Side-chain replacements in an antibody Fv modelled against SdhE

The target was the bacterial FAD assembly factor SdhE: MDRAEYERLRWRCIRRGLLELDLTLTKFLDQEFDKLTEPEVEAFKKLAELEDWDFLGLIVGGKELSDPHEAAVLAKLRKC

The starting Fv, numbered sequentially along its heavy (H:) and light (L:) chains, was: VH: QITLKESGPTLVKPTQTLTLTCTFSGFSLSTEWYKDSWIRQPPGKALEWLASISSRDNKSYNPSLKSRLTVTKDTSKNQVVLTMTNMDPVDTATYYCARWKVDGKMYWGQGTLVTVSS VL: DIQMTQSPSSLSTSVGDRVTITCRASQDILLFFAWYQQKPGKAPKLLIYDATSLQSGVASRFSGSGSGTDFTFTISSLQPEDVATYFCQQIKGHTFTFGQGTKLEIK

This is the structural model for those sequences.
Amino acid sequence: MDRAEYERLRWRCIRRGLLELDLTLTKFLDQEFDKLTEPEVEAFKKLAELEDWDFLGLIVGGKELSDPHEAAVLAKLRKC
Amino acid sequence: QITLKESGPTLVKPTQTLTLTCTFSGFSLSTEWYKDSWIRQPPGKALEWLASISSRDNKSYNPSLKSRLTVTKDTSKNQVVLTMTNMDPVDTATYYCARWKVDGKMYWGQGTLVTVSS
Amino acid sequence: DIQMTQSPSSLSTSVGDRVTITCRASQDILLFFAWYQQKPGKAPKLLIYDATSLQSGVASRFSGSGSGTDFTFTISSLQPEDVATYFCQQIKGHTFTFGQGTKLEIK
């Protein structure tokens, strides 16, 4: 992912307006995003398109996703 | 454990406005992550979602009924209220309130039958 | 709007048989999905949440599988008390939609 694409993604993620989600995504983007494989980056982009309540619900809940790349990303998000 | 109870009229005339109240026990409406919903079921038919209001006051409505529906909450009374205008005999149904929590579970009230007839 | 197509609409089978009911979503809903049992005159009873998780107090003969668009509900060995209508629910986004229901009867 080039720098311009990353900055656009980051801006959309940290300015959603739901504080708990914005804080979690900011920490994830700062600490974990650059360690993701390409399939995991695509999985994160898909999860980030969820409505804020659904996305927060995944992060704070105990749901298990069946796609291994989505599951790996979710596990990292839950640590933030 | 949460308890939900629907209250309101059981008989409404065509064109009148229906107001239903859902009362919650054991929870504060102002502090938790949840969505409260109204769902109806005409006799012998499928469930139909009507409206939701989140713990952060975000509202959503069934698009086919949106012009007739209003959902609000009263935190001081632990209540969520549905208003549905211009009632018609086809709106005869059991009306449920429910709470969707981030744990993935939905908790249902017992339901209240509302009959719309002249 | 996300549409849920549930099949079959009715099913008549014998005690001890395996029962399978399916729902298909019109778009990817991940695991924002649940299965319910409803008996006449009663509120819906949650059986399976998050597509595959068994609700506490629900018999282990009930199970759910699938994710994304295709979801399956199974009763491993039908019991007389399982006569009911079963339906699915999607809960992704701002709306909820329900399947039309499957009426389950014993021969």

All structures were computer models, and the effects on binding were predicted from them rather than measured.

The first candidate carried H:Arg56→Val in CDR-H2 and was expected to hurt binding severely. The arginine had made no stable contact with the target, yet without it the Fv could not be placed reliably. The contacts did not explain this, and the starting design remained the baseline.

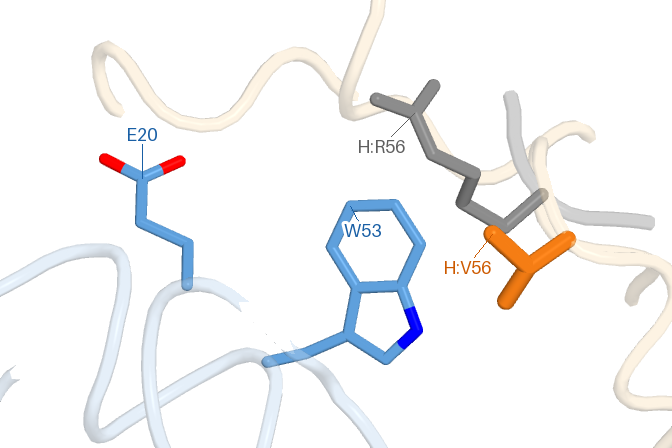
H:Arg56→Val is shown with the old side chain in gray, the new one in orange, and target Glu20 and Trp53 in blue. The close-ups each come from a single predicted structure, whose polar contacts are dashed; a bond that most other predictions lack is treated as absent in the text.

Combining L:Phe32→Trp in CDR-L1 with L:Lys92→Phe in CDR-L3 was also expected to hurt badly. L:Phe32 had rested against target Leu50, Asp54, Leu58 and Lys63 (target residues carry no prefix), whereas L:Lys92 only grazed Leu50 and Asp54. No dependable complex emerged. The larger indole may have overfilled the phenylalanine's site, although either replacement could have been responsible.

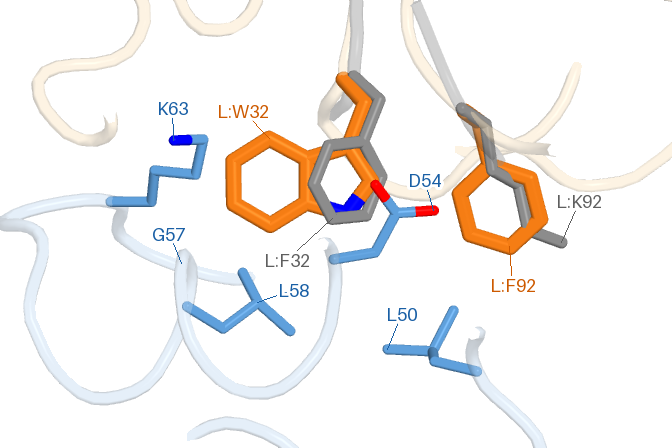
L:Phe32→Trp and L:Lys92→Phe are overlaid on the earlier pose beside target Leu50, Asp54, Leu58 and Lys63.

H:Trp100→Ser in CDR-H3 was expected to help, and it entered the baseline. The tryptophan had lacked a consistent partner, while the serine lightly touched Trp53. H:Arg56 gained a hydrogen bond to the Gly17 backbone, and H:Val102 lost contact with Val60. Removing an unengaged bulky ring plausibly let the heavy-chain loops settle differently.

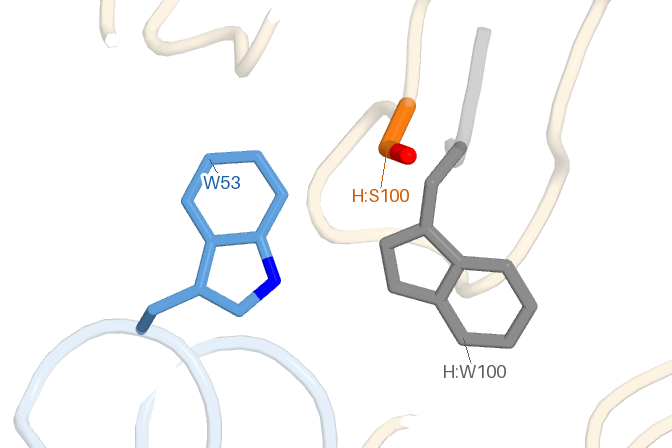
H:Trp100→Ser is shown beside target Trp53.

The next candidate paired H:Ser100→Glu with L:His94→Gly in CDR-L3 and was expected to hurt. Glutamate lay more fully against Trp53, but glycine gave up most of the histidine's contact with Glu51, and the bond from H:Arg56 to Gly17 disappeared. These losses apparently outweighed the gain.

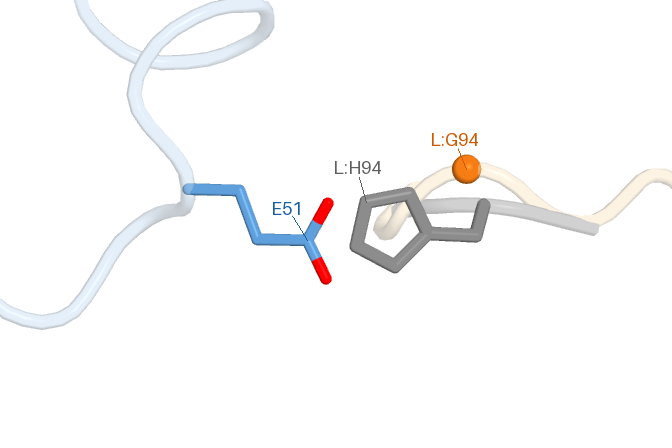
L:His94→Gly is shown beside target Glu51.

Together, H:Trp33→Glu in CDR-H1, L:Asp50→Gln in CDR-L2 and L:Ile91→Tyr in CDR-L3 were expected to help, and all three were kept. H:Glu33 preserved the tryptophan's contacts with Leu18 and Trp53, though not with Asp52. Where L:Asp50 had leaned on Lys63, glutamine, whose amide can donate a hydrogen bond, bonded to the Gly57 backbone. L:Tyr91 merely brushed Asp54, as isoleucine had. The benefit could not be assigned to any one replacement.

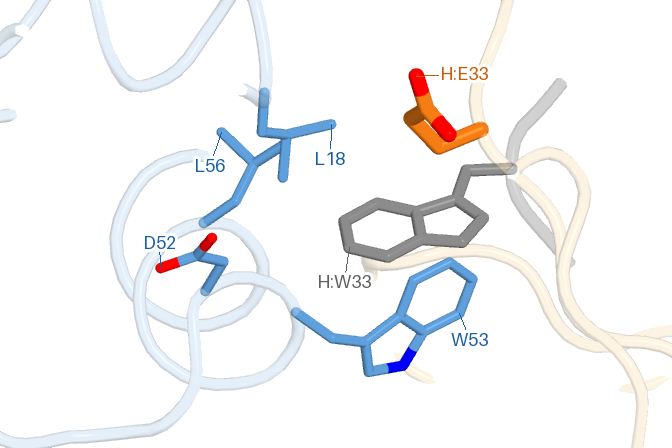
H:Trp33→Glu is shown with target Leu18, Asp52, Trp53 and Leu56.

H:Val102→Met in CDR-H3 came with L:Thr52→Asp in CDR-L2; the pair was expected to help and was carried forward. The longer, flexible methionine covered Gly57 as well as Trp53 and Leu56, and aspartate turned a marginal contact with Lys63 into a salt bridge. L:Ser53 gained a hydrogen bond to that lysine, and L:Gln50 settled against it, releasing Gly57, while H:Glu33 lost Leu18. Both broader nonpolar packing and charge pairing may have contributed.

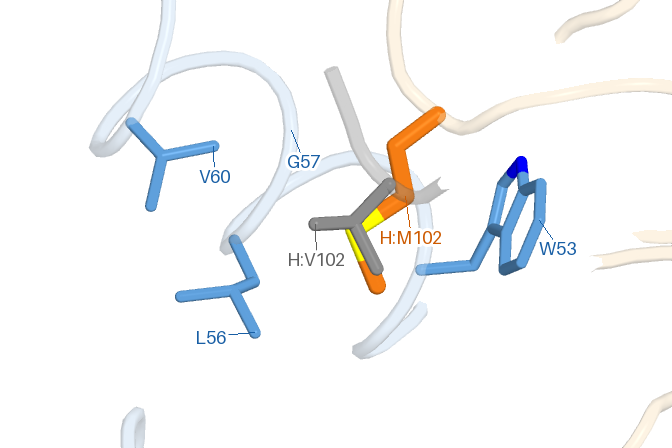
H:Val102→Met is shown with target Trp53, Leu56, Gly57 and Val60.

Against this baseline, H:Met102→Val with L:His94→Gly was expected to hurt greatly. Valine reached only Trp53, and glycine forfeited the histidine's hydrogen bond and packing with Glu51, just skimming Asp54. Although H:Glu33 regained Leu18, the thinning of two separate patches probably mattered more.

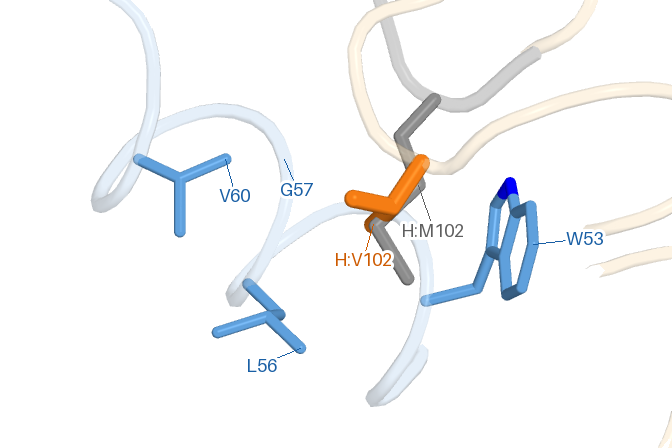
H:Met102→Val is shown with target Trp53, Leu56, Gly57 and Val60.

Three CDR-H3 replacements, H:Ser100→Trp, H:Met102→Ala and H:Lys105→Phe, were jointly expected to hurt severely. The model found no convincing arrangement. Tryptophan had already fared worse than serine at H:100, and alanine was presumably too short to span Trp53, Leu56 and Gly57. H:Lys105 had held no lasting contact, so its part was unclear.

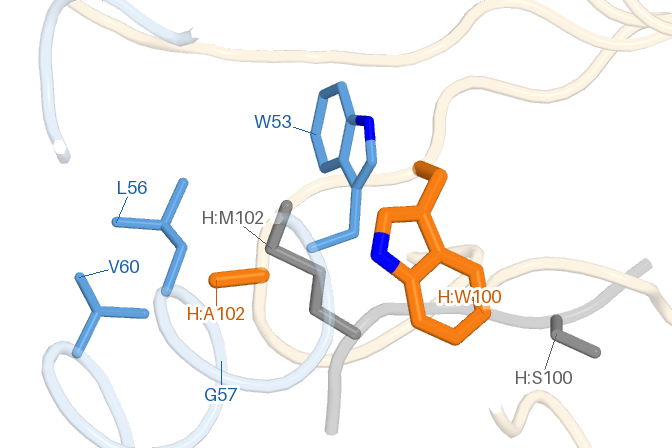
H:Met102→Ala and H:Ser100→Trp are shown with target Trp53, Leu56, Gly57 and Val60.

For L:Phe32→Val with L:Ser53→Glu in CDR-L2, the expected harm was again large, and the binding geometry was uncertain. Valine offered less surface than the ring that had covered Leu50, Asp54 and Leu58. Glutamate might have suited Lys63 in charge, but was perhaps too long to reproduce the serine's hydrogen bond. The two effects were not separated.

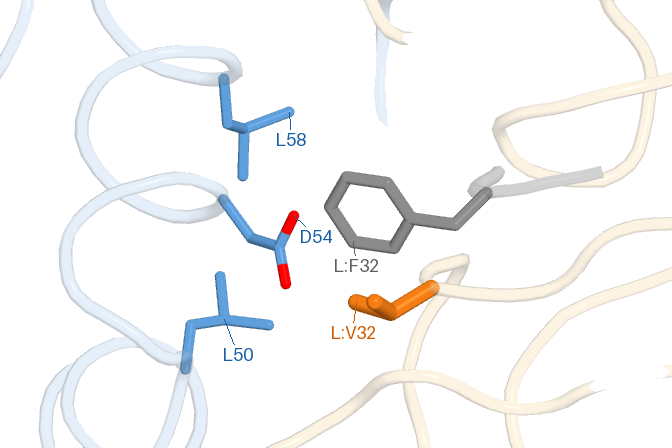
L:Phe32→Val is shown with target Leu50, Asp54 and Leu58.

L:Gln50→Leu was expected to make little difference, so glutamine stayed. Both side chains lay against Lys63, suggesting that in this baseline the position supplied packing and did not need an amide.

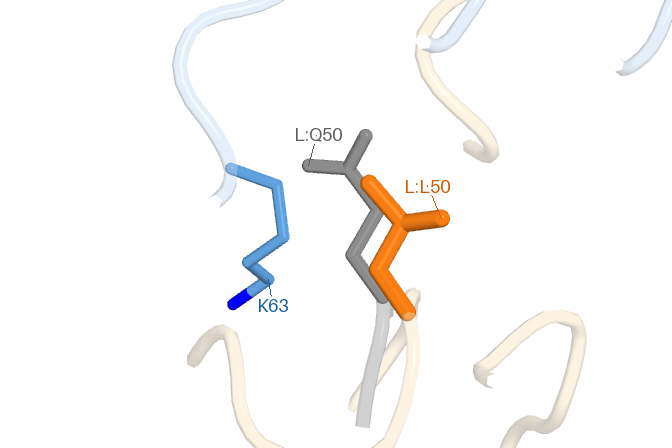
L:Gln50→Leu is shown beside target Lys63.

A candidate bearing H:Met102→Val and L:Lys92→Met was expected to hurt substantially. Valine kept Trp53 and Leu56 but lost Gly57, while L:Met92 retained only a faint contact with Asp54. New packing of H:Glu33 on Leu18 and L:Asp52 on Lys63 did not compensate. The result fitted a preference for methionine at H:102, though losing the lysine's charge near Asp54 could also have mattered.

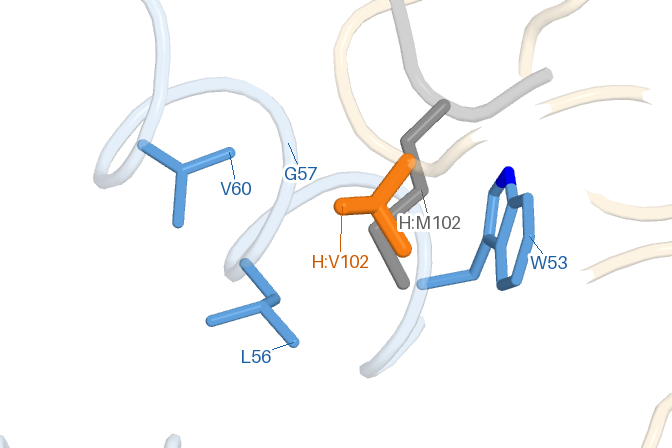
H:Met102→Val is drawn among target Trp53, Leu56, Gly57 and Val60.

On its own, L:Gly93→Asn in CDR-L3 was expected to hurt. Asparagine kept the hydrogen bond that the glycine backbone had made to Asp54, packed against Glu51 and bonded to its backbone; L:His94 also reached Trp53. These added contacts did not account for the decline. One possible cost was loop strain, since glycine adopts backbone angles that other residues tolerate less well.

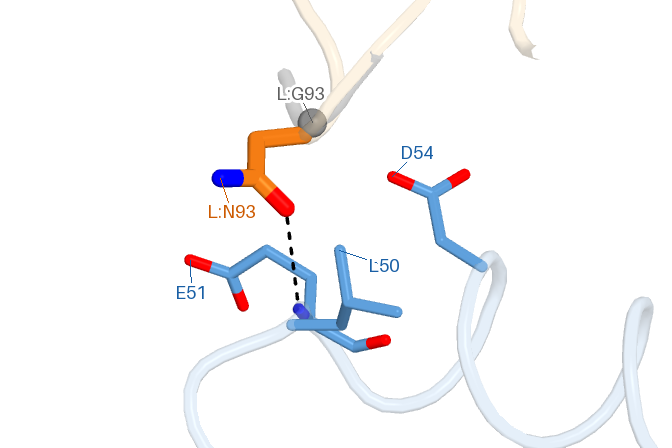
L:Gly93→Asn is shown with target Leu50, Glu51 and Asp54.

When H:Tyr34→Val in CDR-H1 accompanied L:Gly93→Thr, the combination was expected to hurt badly. H:34 stayed at the fringe of Trp53, whereas L:Thr93 lost the backbone hydrogen bond to Asp54. The branched threonine may have distorted the loop, although a structural role for the tyrosine could not be excluded.

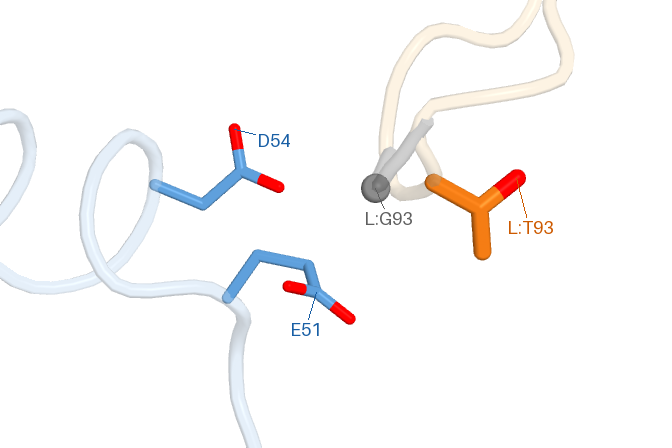
L:Gly93→Thr is shown with target Glu51 and Asp54.

L:Gly93→Leu alone was expected to hurt greatly. Leucine only grazed Glu51 and Asp54, and both the backbone bond to Asp54 and the neighbouring bond from L:His94 to Glu51 were lost. This supported a conformational role for glycine, as did the milder result with asparagine, which more readily adopts glycine-like angles.

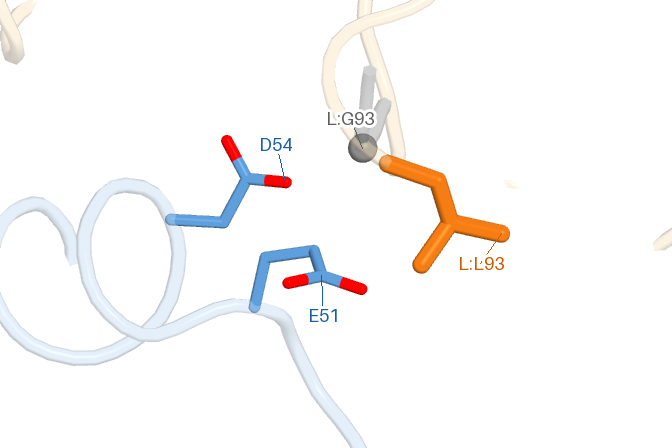
L:Gly93→Leu is shown with target Glu51 and Asp54.

The adjacent CDR-L1 replacements L:Leu31→Asp and L:Phe32→Trp were expected to hurt severely, and gave no trustworthy complex. L:Leu31 had nestled against Leu58, Lys63 and Leu65, a largely nonpolar setting in which a carboxylate would probably be costly to bury. Tryptophan at L:32 had now appeared in two poor candidates, but in neither by itself.

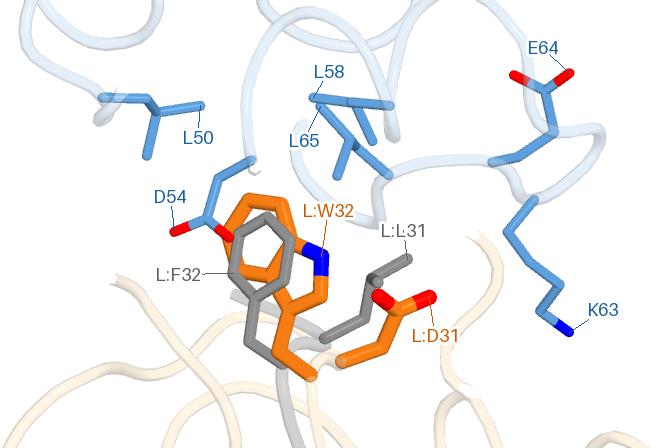
L:Leu31→Asp and L:Phe32→Trp are shown with target Leu50, Asp54, Leu58, Lys63 and Leu65.

With H:Met102→Glu, the expected harm was large. Glutamate contacted Trp53, Gly57 and Val60 but left Leu56. H:Glu33 regained Leu18, yet L:Asp28 lost its salt bridge to Lys46, L:Phe32 its packing on Leu50, and framework L:Ser67 its hydrogen bond to Ser66. A charge on this hydrophobic patch seemed to disturb the fit well into the light chain.

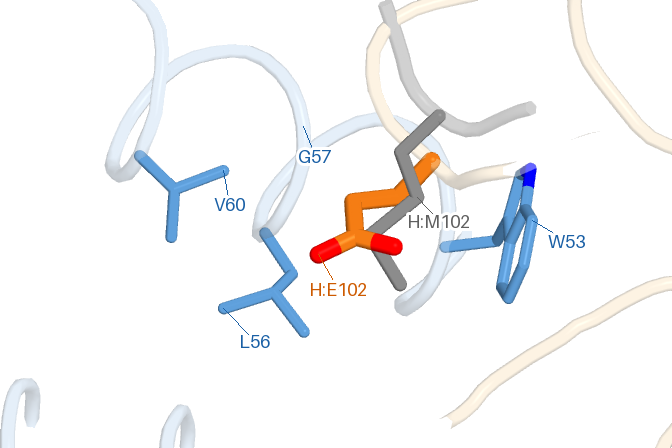
H:Met102→Glu is shown with target Trp53, Leu56, Gly57 and Val60.

H:Lys35→Val in CDR-H1 was expected to hurt. Valine met Trp53 as lysine had, but L:His94 lost both its hydrogen bond and its packing with Glu51. The long lysine may therefore have supported the position of CDR-L3 indirectly.

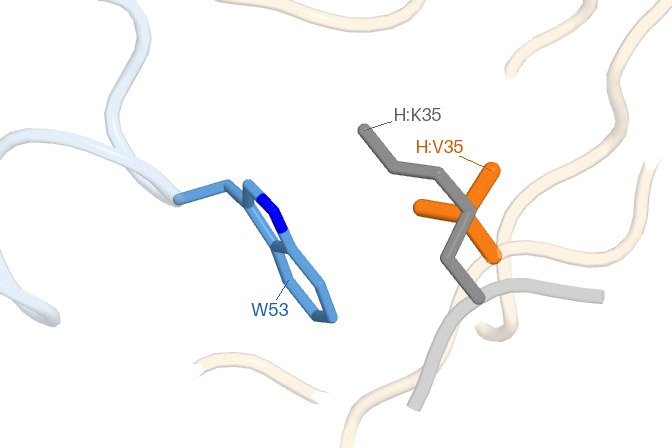
H:Lys35→Val is shown beside target Trp53.

The best design overall carried H:Trp33→Glu, H:Trp100→Ser, H:Val102→Met, L:Asp50→Gln, L:Thr52→Asp and L:Ile91→Tyr. Its interface was modelled with confidence, and it was predicted to bind far better than the start. Its sequence was: VH: QITLKESGPTLVKPTQTLTLTCTFSGFSLSTEEYKDSWIRQPPGKALEWLASISSRDNKSYNPSLKSRLTVTKDTSKNQVVLTMTNMDPVDTATYYCARSKMDGKMYWGQGTLVTVSS VL: DIQMTQSPSSLSTSVGDRVTITCRASQDILLFFAWYQQKPGKAPKLLIYQADSLQSGVASRFSGSGSGTDFTFTISSLQPEDVATYFCQQYKGHTFTFGQGTKLEIK

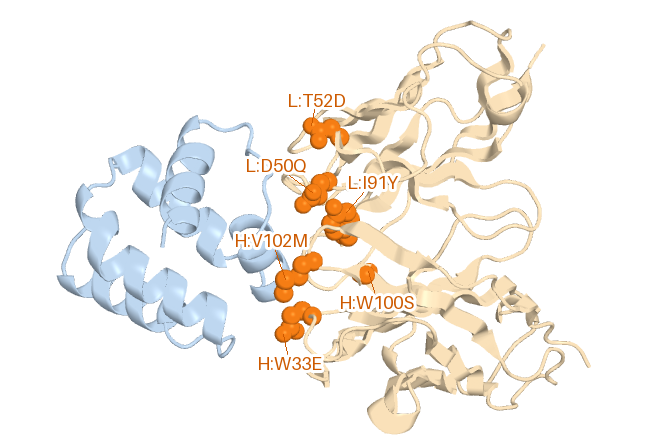
The final complex is shown with the target in pale blue, the Fv in pale orange, and side chains that differ from the start as orange spheres.

The predictions favored nonpolar packing across the target's helical surface, with methionine at H:102 over Trp53, Leu56 and Gly57, and L:Leu30, L:Leu31 and L:Phe32 together covering Leu50, Leu58 and Leu65. H:Glu33 and H:Lys35 also met Trp53, and H:Arg56 lay on Leu18; at H:35 and H:56, the long basic residues were preferred to valine. Polar partners completed the favored interface: L:Asp52 and L:Ser53 for Lys63, L:Asp28 for Lys46, L:Ser67 for Ser66, L:His94 for Glu51, and the L:Gly93 backbone for Asp54. L:50 accepted either glutamine or leucine.

Single replacements argued against tryptophan in place of the small serine at H:100, a negative charge at H:102, and added bulk at L:93. Less directly, the combined replacements disfavored shortening H:Met102, resizing L:Phe32, putting a charge at L:31 or removing the ring of L:His94. Extra contacts alone did not ensure better predicted binding.